A Nanobody Against a HigA-Family Antidote Protein: Substitutions at the Interface

The target is the addiction module antidote protein of the HigA family from Desulfobulbales, and the binder is a nanobody.

Target sequence, numbered sequentially from its first residue: MGAMHNPPHPGEIIKEDVLEAEGISVTEASRQLGVSRVTLSRLLNGKSGISVDMALRLSQWLGTTPELWLRMQDSCDLWQAGKTKRPKVKPLQSRETTSSPS

Starting nanobody, numbered the same way and serving as the first baseline: QVQLQESGGGLVQPGGSLRLSCAASGRTFGSFMMSWFRQAPGKEREFVAVAFKFTGIIFYADSVQGRFTVSRDDAKNTVYLQMNSLKPEDTAVYYCAINLLGRGGRIHRYWGQGTQVTVSA

This is the structural model for those sequences.
């Protein structure tokens, strides 16, 4: 099983594997997706994540499933969140089954 | 012009393995993504896996996660689908597909002709 080491932001995949690889401008991509150029630019630069609405638009545009984009977003978020220190959390303790209190 | 040719299908018993190949010619794996799909009789074509070239990301459908593995050989313009622990429900025609920028600036999906995989006791 491959480790999820430093997964790219979904916006980076769209920028590199779609726009740059095919020579599509941000302006033209935003027009075809039906979103503002600012909205798309923020996604491509990692300033925003993939919304459900954007995942649906991308799936129609690229012929993927919308779940693909949302899973990429989750993978990226988990990796990035792992870099941040947080308090330790103890596992939920199960109540042991005991004889009737009486 | 892009042509895709799948190969490696066949008849196999449950629990067995097969390795499919998809060879591309013309404007090739310079495209941004390569996908595997499958279609069982009487069902819609369903997503199996996708591999992105530049980021190197590979995603799998839940139904095949852990059993199927995609690899790419960009020097040979070929992608592989290693299918292990095959089940009767994996029986389908398997297609590779690639997305390319087409006429009018729109992204088009191009399909191979498919290869039959049959898993039966």
């Amino acid at each position: 099983m491959g480790a999820m080491h430093n997964p790219p932001h979904p916006g980076e995949i769209i920028k590199e594997d779609v726009l740059e690889a095919e020579g599509i401008s941000v302006t033209e991509a935003s027009r075809q997706l039906g979103v503002s150029r600012v909205t798309l630019s923020r996604l491509l630069n990692g300033k925003s994540g993939i919304s459900v609405d954007m995942a649906l638009r991308l799936s129609q545009w690229l012929g993927t499933t919308p779940e693909l984009w949302l899973r990429m977003q989750d993978s990226c978020d988990l990796w990035q969140a792992g870099k941040t220190k947080r308090p330790k959390v103890k596992p939920l303790q199960s109540r042991e089954t005991t004889s009737s209190p009486s | 012009q892009v042509q895709l040719q799948e190969s490696g299908g066949g008849l196999v018993q449950p629990g067995g393995s097969l390795r499919l190949s998809c060879a591309a010619s013309g404007r090739t794996f310079g495209s941004f993504m390569m996908s595997w799909f499958r279609q069982a009789p009487g069902k819609e074509r369903e997503f199996v896996a996708v591999a992105f070239k530049f980021t190197g990301i590979i995603f799998y459908a839940d139904s095949v996660q852990g059993r199927f593995t995609v690899s790419r050989d960009d020097a040979k313009n070929t992608v592989y689908l290693q299918m292990n622990s095959l089940k009767p429900e994996d029986t389908a025609v398997y297609y590779c597909a690639i997305n390319l920028l087409g006429r009018g600036g729109r992204i088009h999906r191009y399909w191979g002709q498919g290869t039959q995989v049959t898993v039966s006791a």

Every structure and every change in binding described here is computed, not measured, and any of it may be wrong.

The first trial makes the substitution Ser31→Tyr in CDR1, and computed binding stays about level, so the baseline is kept. In the baseline, the binder's Ser31 only grazes the target's Glu22. The much larger Tyr31 finds no lasting contact with the target either. A likely reading is that this position sits at the margin of the interface, where added size has little to work on.

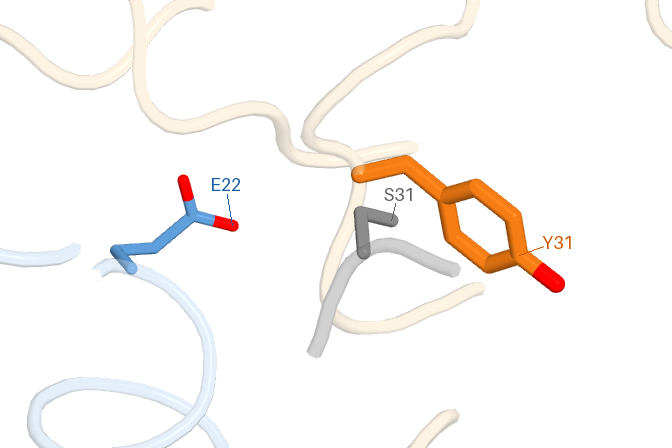
Close-up of Ser31→Tyr, with the old side chain in gray, the new one in orange and the target's Glu22 in blue. The close-ups each come from a single predicted structure, whose polar contacts are dashed; only those that persist from model to model count as bonds in the text.

The second trial turns to CDR3 with Leu101→Ile, and predicted affinity is again nearly unchanged; the baseline stands. Leu101 packs against the target's Glu22 and Ile24, and its backbone hydrogen-bonds to Glu22. Ile101 keeps the packing but loses the backbone bond. The two side chains are equally greasy and have the same number of atoms, which may be why the exchange costs so little.

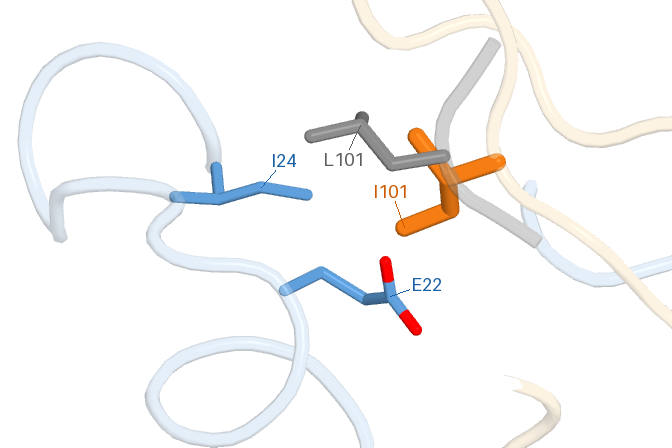
Close-up of Leu101→Ile beside the target's Glu22 and Ile24.

Trial 3 combines Ile57→Val in CDR2 with Arg109→Leu in CDR3. Computed binding goes up by a large margin, and the double variant becomes the new baseline. Val57 still packs on the target's Pro8 and Ile13, as Ile57 did. At 109 the change is greater: Arg109 packed on Gly63 and its side chain hydrogen-bonded to that residue's backbone, whereas Leu109 hardly meets it. Elsewhere, the side chain of the binder's Asn99 gains a hydrogen bond to the backbone of Gly63, and Phe52 gains packing on Trp69, while Leu101 no longer packs on Glu22. Asn99 may be taking over the polar role that Arg109 gave up, but the trial cannot say which substitution matters more.

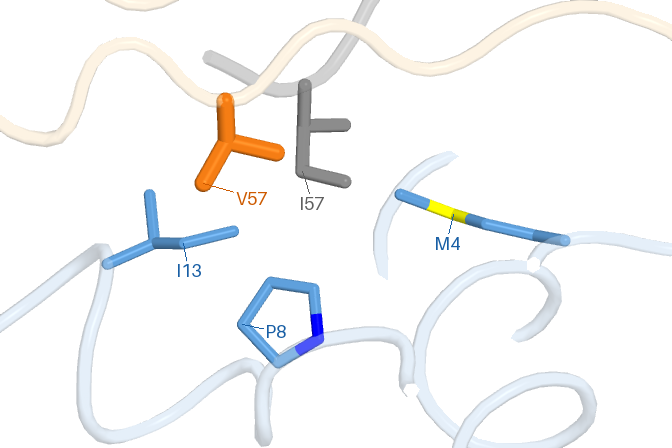
Close-up of Ile57→Val near the target's Met4, Pro8 and Ile13.

Trial 4 pairs Ile107→Met with Leu109→Arg, both in CDR3, and is expected to reduce affinity sharply; the baseline is retained. Ile107 packs on the target's Leu62, and Met107 reaches both Leu62 and Trp61. Arg109 regains its side-chain hydrogen bond to the backbone of Gly63. On paper these are gains, so the contacts do not explain the loss, and the two substitutions cannot be told apart.

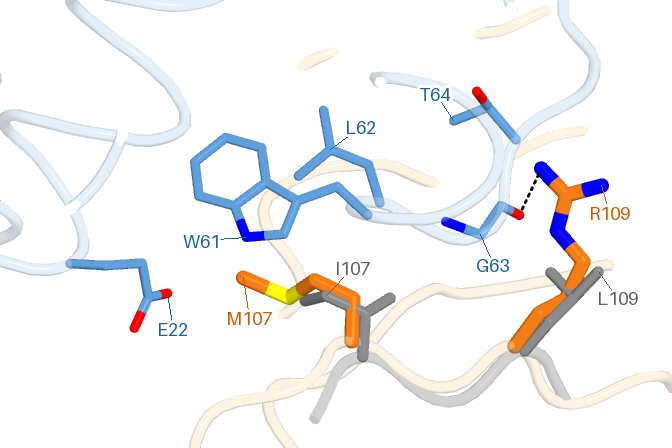
Close-up of Ile107→Met and Leu109→Arg near the target's Glu22, Trp61, Leu62, Gly63 and Thr64.

Trial 5 joins Phe32→Tyr in CDR1 to Val57→Ile in CDR2. Computed binding falls steeply, and the baseline does not move. Phe32 packs on the target's Asp17, Val18 and Leu62; Tyr32 only brushes Asp17 and Leu62. Ile57 packs on Pro8 and Ile13 just as Val57 does. The visible damage is therefore at 32, where the added hydroxyl may suit a largely greasy site poorly, though a share of the loss could still belong to 57.

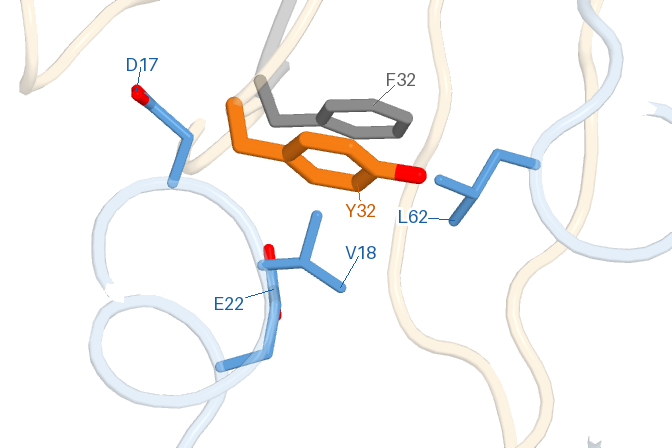
Close-up of Phe32→Tyr near the target's Asp17, Val18, Glu22 and Leu62.

With Phe59→Leu in CDR2, the sixth trial sees predicted affinity decline plainly, and the baseline remains. Phe59 lies across the target's Met4, Arg71 and Met72. Leu59 holds Met72, picks up Leu68 and loses the other two, while the whole modelled pose shifts. Phe52 gives up Met72, Asn99 its bond to Gly63, and Ile107 its packing on Leu62. Leucine is smaller and has no aromatic ring, so it probably covers this patch less well.

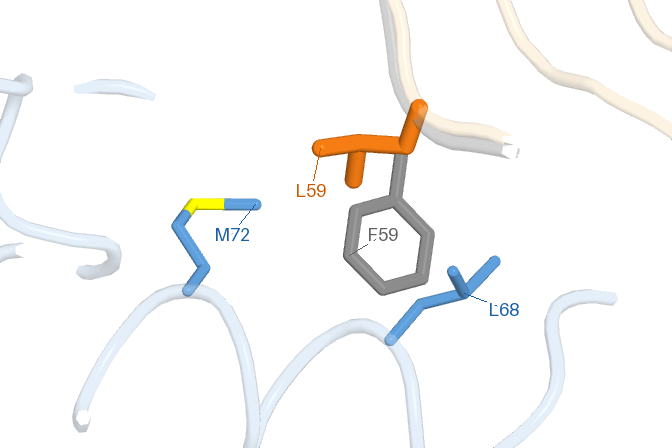
Close-up of Phe59→Leu near the target's Leu68 and Met72, with the old binder laid onto the new pose.

Trial 7 makes a single substitution in CDR3, Asn99→Asp, and computed binding drops heavily, leaving the baseline in place. The side chain of Asn99 hydrogen-bonds to the backbone of the target's Leu62 and Gly63. Asp99 makes neither bond and merely skims Glu22. The loss of those bonds is the likeliest cause, and a negative charge close to an acidic residue is unlikely to help.

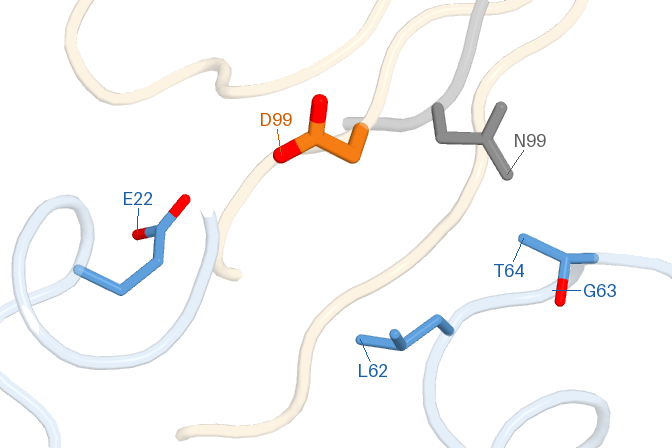
Close-up of Asn99→Asp near the target's Glu22, Leu62, Gly63 and Thr64.

In trial 8, Ile107→Leu and Leu109→Tyr are made together in CDR3. The pair is expected to reduce affinity, and the baseline is unchanged. Leu107 keeps the packing on the target's Leu62. Tyr109 packs on Gly63, and its side chain hydrogen-bonds to the backbone of Leu62 and Gly63, but Asn99 loses its own bond to Gly63. Tyr109 may be competing with Asn99 for the same stretch of backbone; the effect of 107 is not separated.

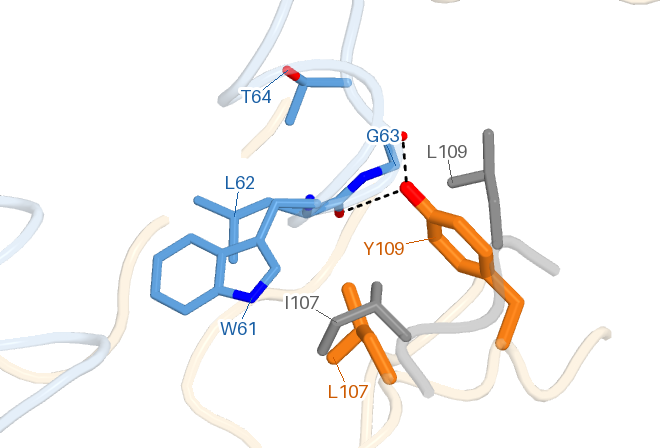
Close-up of Leu109→Tyr and Ile107→Leu near the target's Trp61, Leu62, Gly63 and Thr64.

Trial 9 replaces two aromatic residues, with Phe32→His in CDR1 and Phe52→Asn in CDR2. Computed binding collapses, and the baseline holds. Phe32 packs on the target's Asp17, Val18 and Leu62, and Phe52 on Ile13, Asp17, Trp69 and Met72. For the variant, the model settles on no reliable arrangement of the two proteins, so its contacts cannot be read. Both new side chains are more polar, which probably weakens the greasy core of the interface, but the blame cannot be divided.

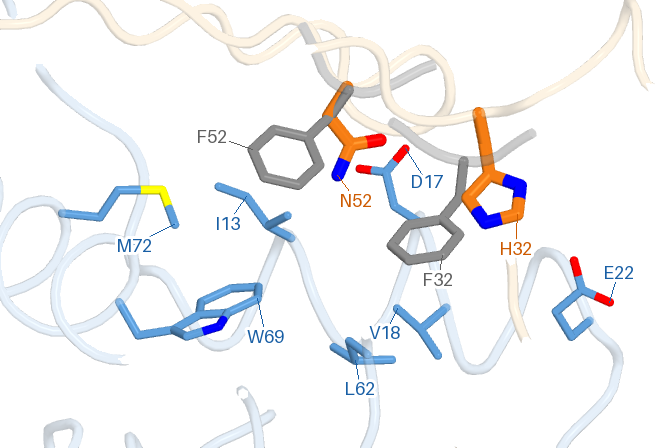
Close-up of Phe52→Asn and Phe32→His near the target's Ile13, Asp17, Val18, Glu22, Leu62, Trp69 and Met72, with the variant laid onto the earlier design's pose.

Trial 10 tests Thr55→Phe in CDR2, and predicted affinity falls by a wide margin; the baseline stays. Thr55 packs on the target's Glu16 and Asp17 and hydrogen-bonds to Asp17 through both its backbone and its side chain. Phe55 turns to Pro8 and Ile13 instead and loses both bonds. A new salt bridge from the binder's Arg27 to Glu22 does not make up for this. Phenylalanine has no side-chain group that can hydrogen-bond to Asp17, a plausible root of the loss.

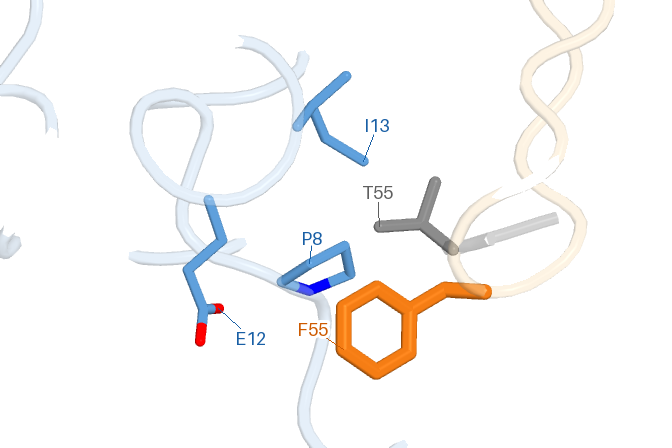
Close-up of Thr55→Phe near the target's Pro8, Glu12 and Ile13, with the old binder laid onto the new pose.

The eleventh trial brings Thr55→Asn and Phe59→Val together in CDR2. It is expected to reduce affinity severely, and the baseline persists. Asn55 keeps both hydrogen bonds to the target's Asp17 but packs on Ile13 rather than on Glu16 and Asp17. Val59 retains only Met72, where Phe59 also covers Met4 and Arg71. The shrunken contact at 59 may account for much of the drop, but the trial does not isolate it.

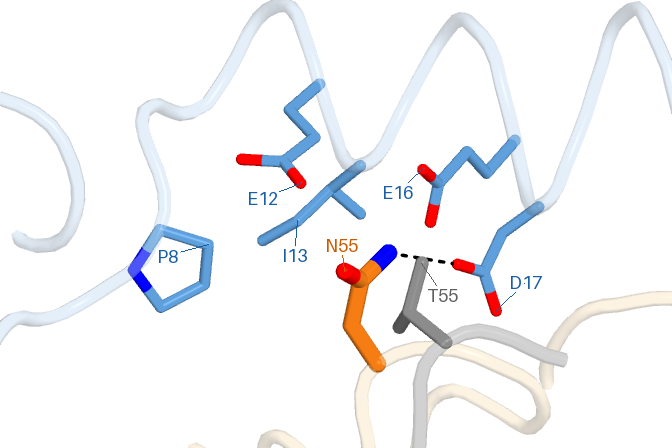
Close-up of Thr55→Asn near the target's Pro8, Glu12, Ile13, Glu16 and Asp17.

In trial 12, Phe54→His in CDR2 accompanies Gly105→Leu in CDR3. Computed binding goes up plainly, and this variant is the new baseline. His54 repeats what Phe54 did, packing on the target's Asp17 and Ala21 while its backbone hydrogen-bonds to Asp17. Gly105 had no steady contact; Leu105 packs on Gln32, and the neighbouring Leu101 again packs on Glu22. The added side chain at 105 is the more visible gain, though His54 may contribute too.

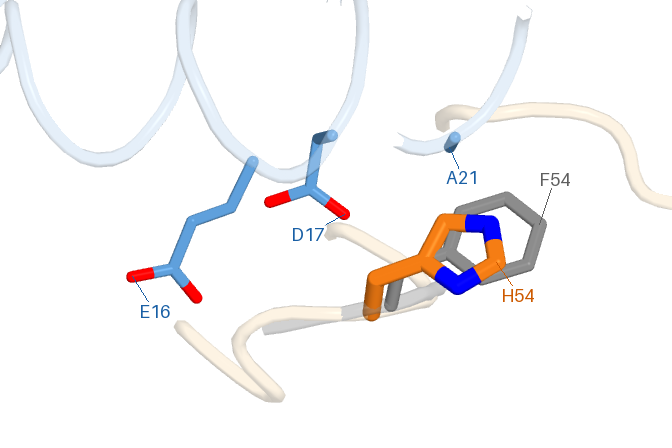
Close-up of Phe54→His near the target's Glu16, Asp17 and Ala21.

Trial 13 returns to CDR1 with Ser31→Leu, and predicted affinity hardly changes, so the baseline is kept. Neither Ser31 nor Leu31 has a steady contact with the target. As with tyrosine at this position, the side chain probably lies too far out to matter much.

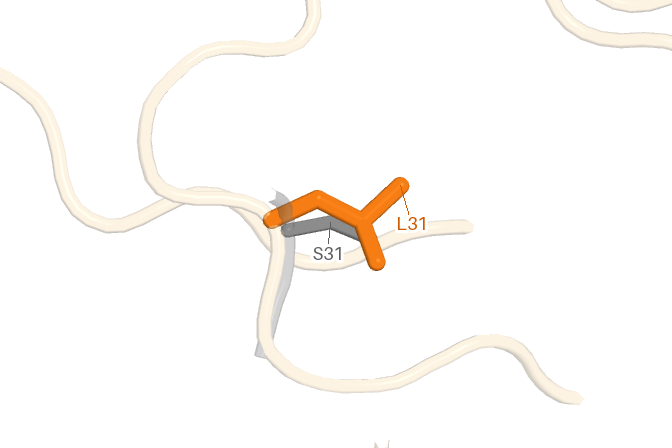
Close-up of Ser31→Leu, where no target residue is close enough to be drawn.

Trial 14 sets Lys53→Glu beside Thr55→Gln in CDR2, and computed binding goes down drastically; the baseline stands. The backbone of residue 53 still hydrogen-bonds to the target's Asp17. Gln55 packs on Glu12, Ile13 and Asp17, and its side chain bonds to Glu16 instead of Asp17. Asn99 also loses its bond to Gly63. Glu53 places a negative charge near an acidic part of the target, a probable handicap, but the longer side chain at 55 could be equally at fault.

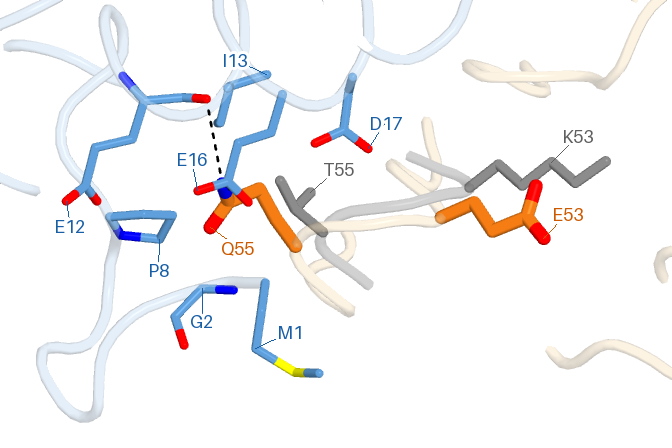
Close-up of Thr55→Gln and Lys53→Glu near the target's Met1, Gly2, Pro8, Glu12, Ile13, Glu16 and Asp17.

Trial 15 places a large aromatic residue in CDR3 through Asn99→Tyr. This is expected to reduce affinity greatly, and the baseline is untouched. Tyr99 packs on the target's Gly63 and Thr64, but the side-chain hydrogen bonds from Asn99 to the backbone of Leu62 and Gly63 are gone. Packing apparently does not replace them, which agrees with the result for aspartate here.

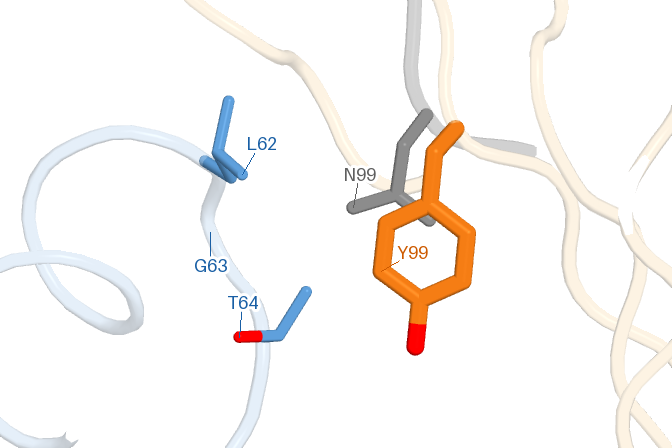
Close-up of Asn99→Tyr near the target's Leu62, Gly63 and Thr64.

With Thr55→Asp in CDR2, trial 16 sees predicted affinity plunge, and the baseline remains. Asp55 keeps no steady contact with the target, losing the packing on Glu16 and Asp17 and both hydrogen bonds to Asp17. The backbone bond from Lys53 to Asp17 disappears as well. Repulsion between the new negative charge and these two acidic residues is the likely reason.

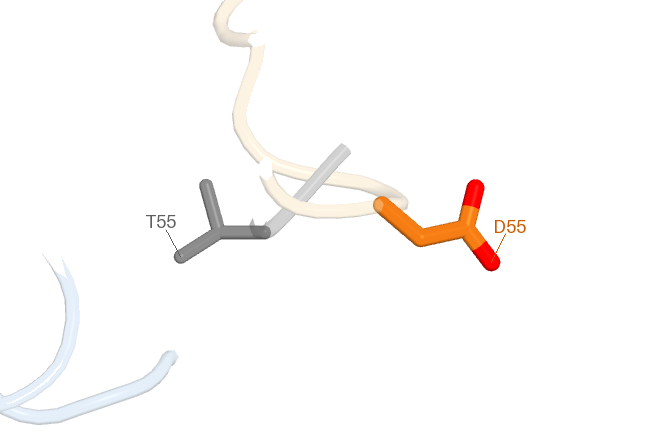
Close-up of Thr55→Asp, with the old binder laid onto the new pose and no target residue close enough to be drawn.

Trial 17 examines Gly104→Asn in CDR3; computed binding is essentially unaltered, and the baseline does not change. Neither residue makes a steady contact with the target, so the side chain at 104 probably has little direct part in recognition.

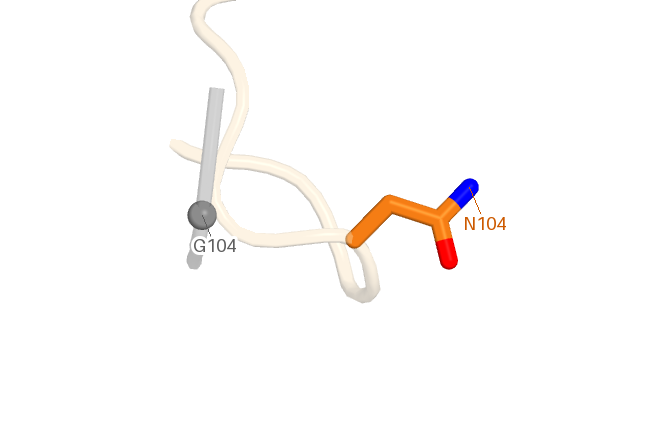
Close-up of Gly104→Asn, with the old binder laid onto the new pose and no target residue close enough to be drawn.

Trial 18 makes Leu101→Ile once more, now on the improved background, and computed binding goes up plainly, giving a new baseline. Both Leu101 and Ile101 pack on the target's Glu22, so the listed contacts do not explain the gain. The same exchange was neutral on the starting design, which suggests that its value depends on the surrounding residues.

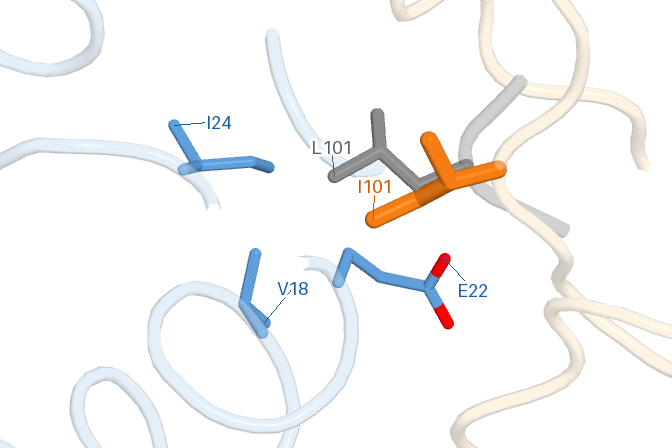
Close-up of Leu101→Ile near the target's Val18, Glu22 and Ile24.

The best design overall is this last variant, which carries Phe54→His, Ile57→Val, Leu101→Ile, Gly105→Leu and Arg109→Leu. Its predicted affinity is far above that of the starting nanobody.

Best design: QVQLQESGGGLVQPGGSLRLSCAASGRTFGSFMMSWFRQAPGKEREFVAVAFKHTGVIFYADSVQGRFTVSRDDAKNTVYLQMNSLKPEDTAVYYCAINLIGRGLRIHLYWGQGTQVTVSA

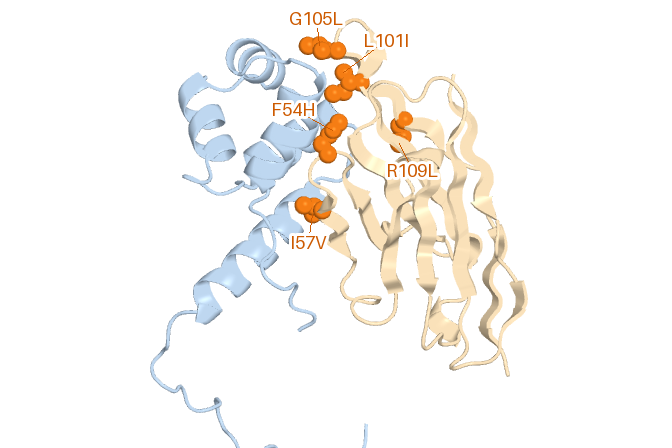
The whole complex, with the target in pale blue, the binder in pale orange and the side chains that differ from the start as orange spheres.

What this target wants, as far as the predictions show, is a greasy, partly aromatic surface with a few well-placed hydrogen bonds. They favor phenylalanine at 59, where leucine alone does worse, and they also favor it at 32 and 52, though there the evidence comes only from paired substitutions. They favor asparagine at 99, whose side chain bonds to the backbone of Leu62 and Gly63; neither aspartate nor tyrosine stands in for it. They favor threonine at 55, small and uncharged beside Glu16 and Asp17. Phenylalanine and aspartate fail there alone, and asparagine and glutamine fail in company. A compact greasy residue suits 57, and isoleucine suits 101 on the improved background. Leucine at 105 and 109 and histidine at 54 belong to successful pairs, so their separate worth is open. Positions 31 and 104 tolerate the changes tried and offer little leverage. Above all, the predictions advise against adding negative charge near the target's acidic residues, and against trusting a new contact at 107 or 109 as a sign of better binding.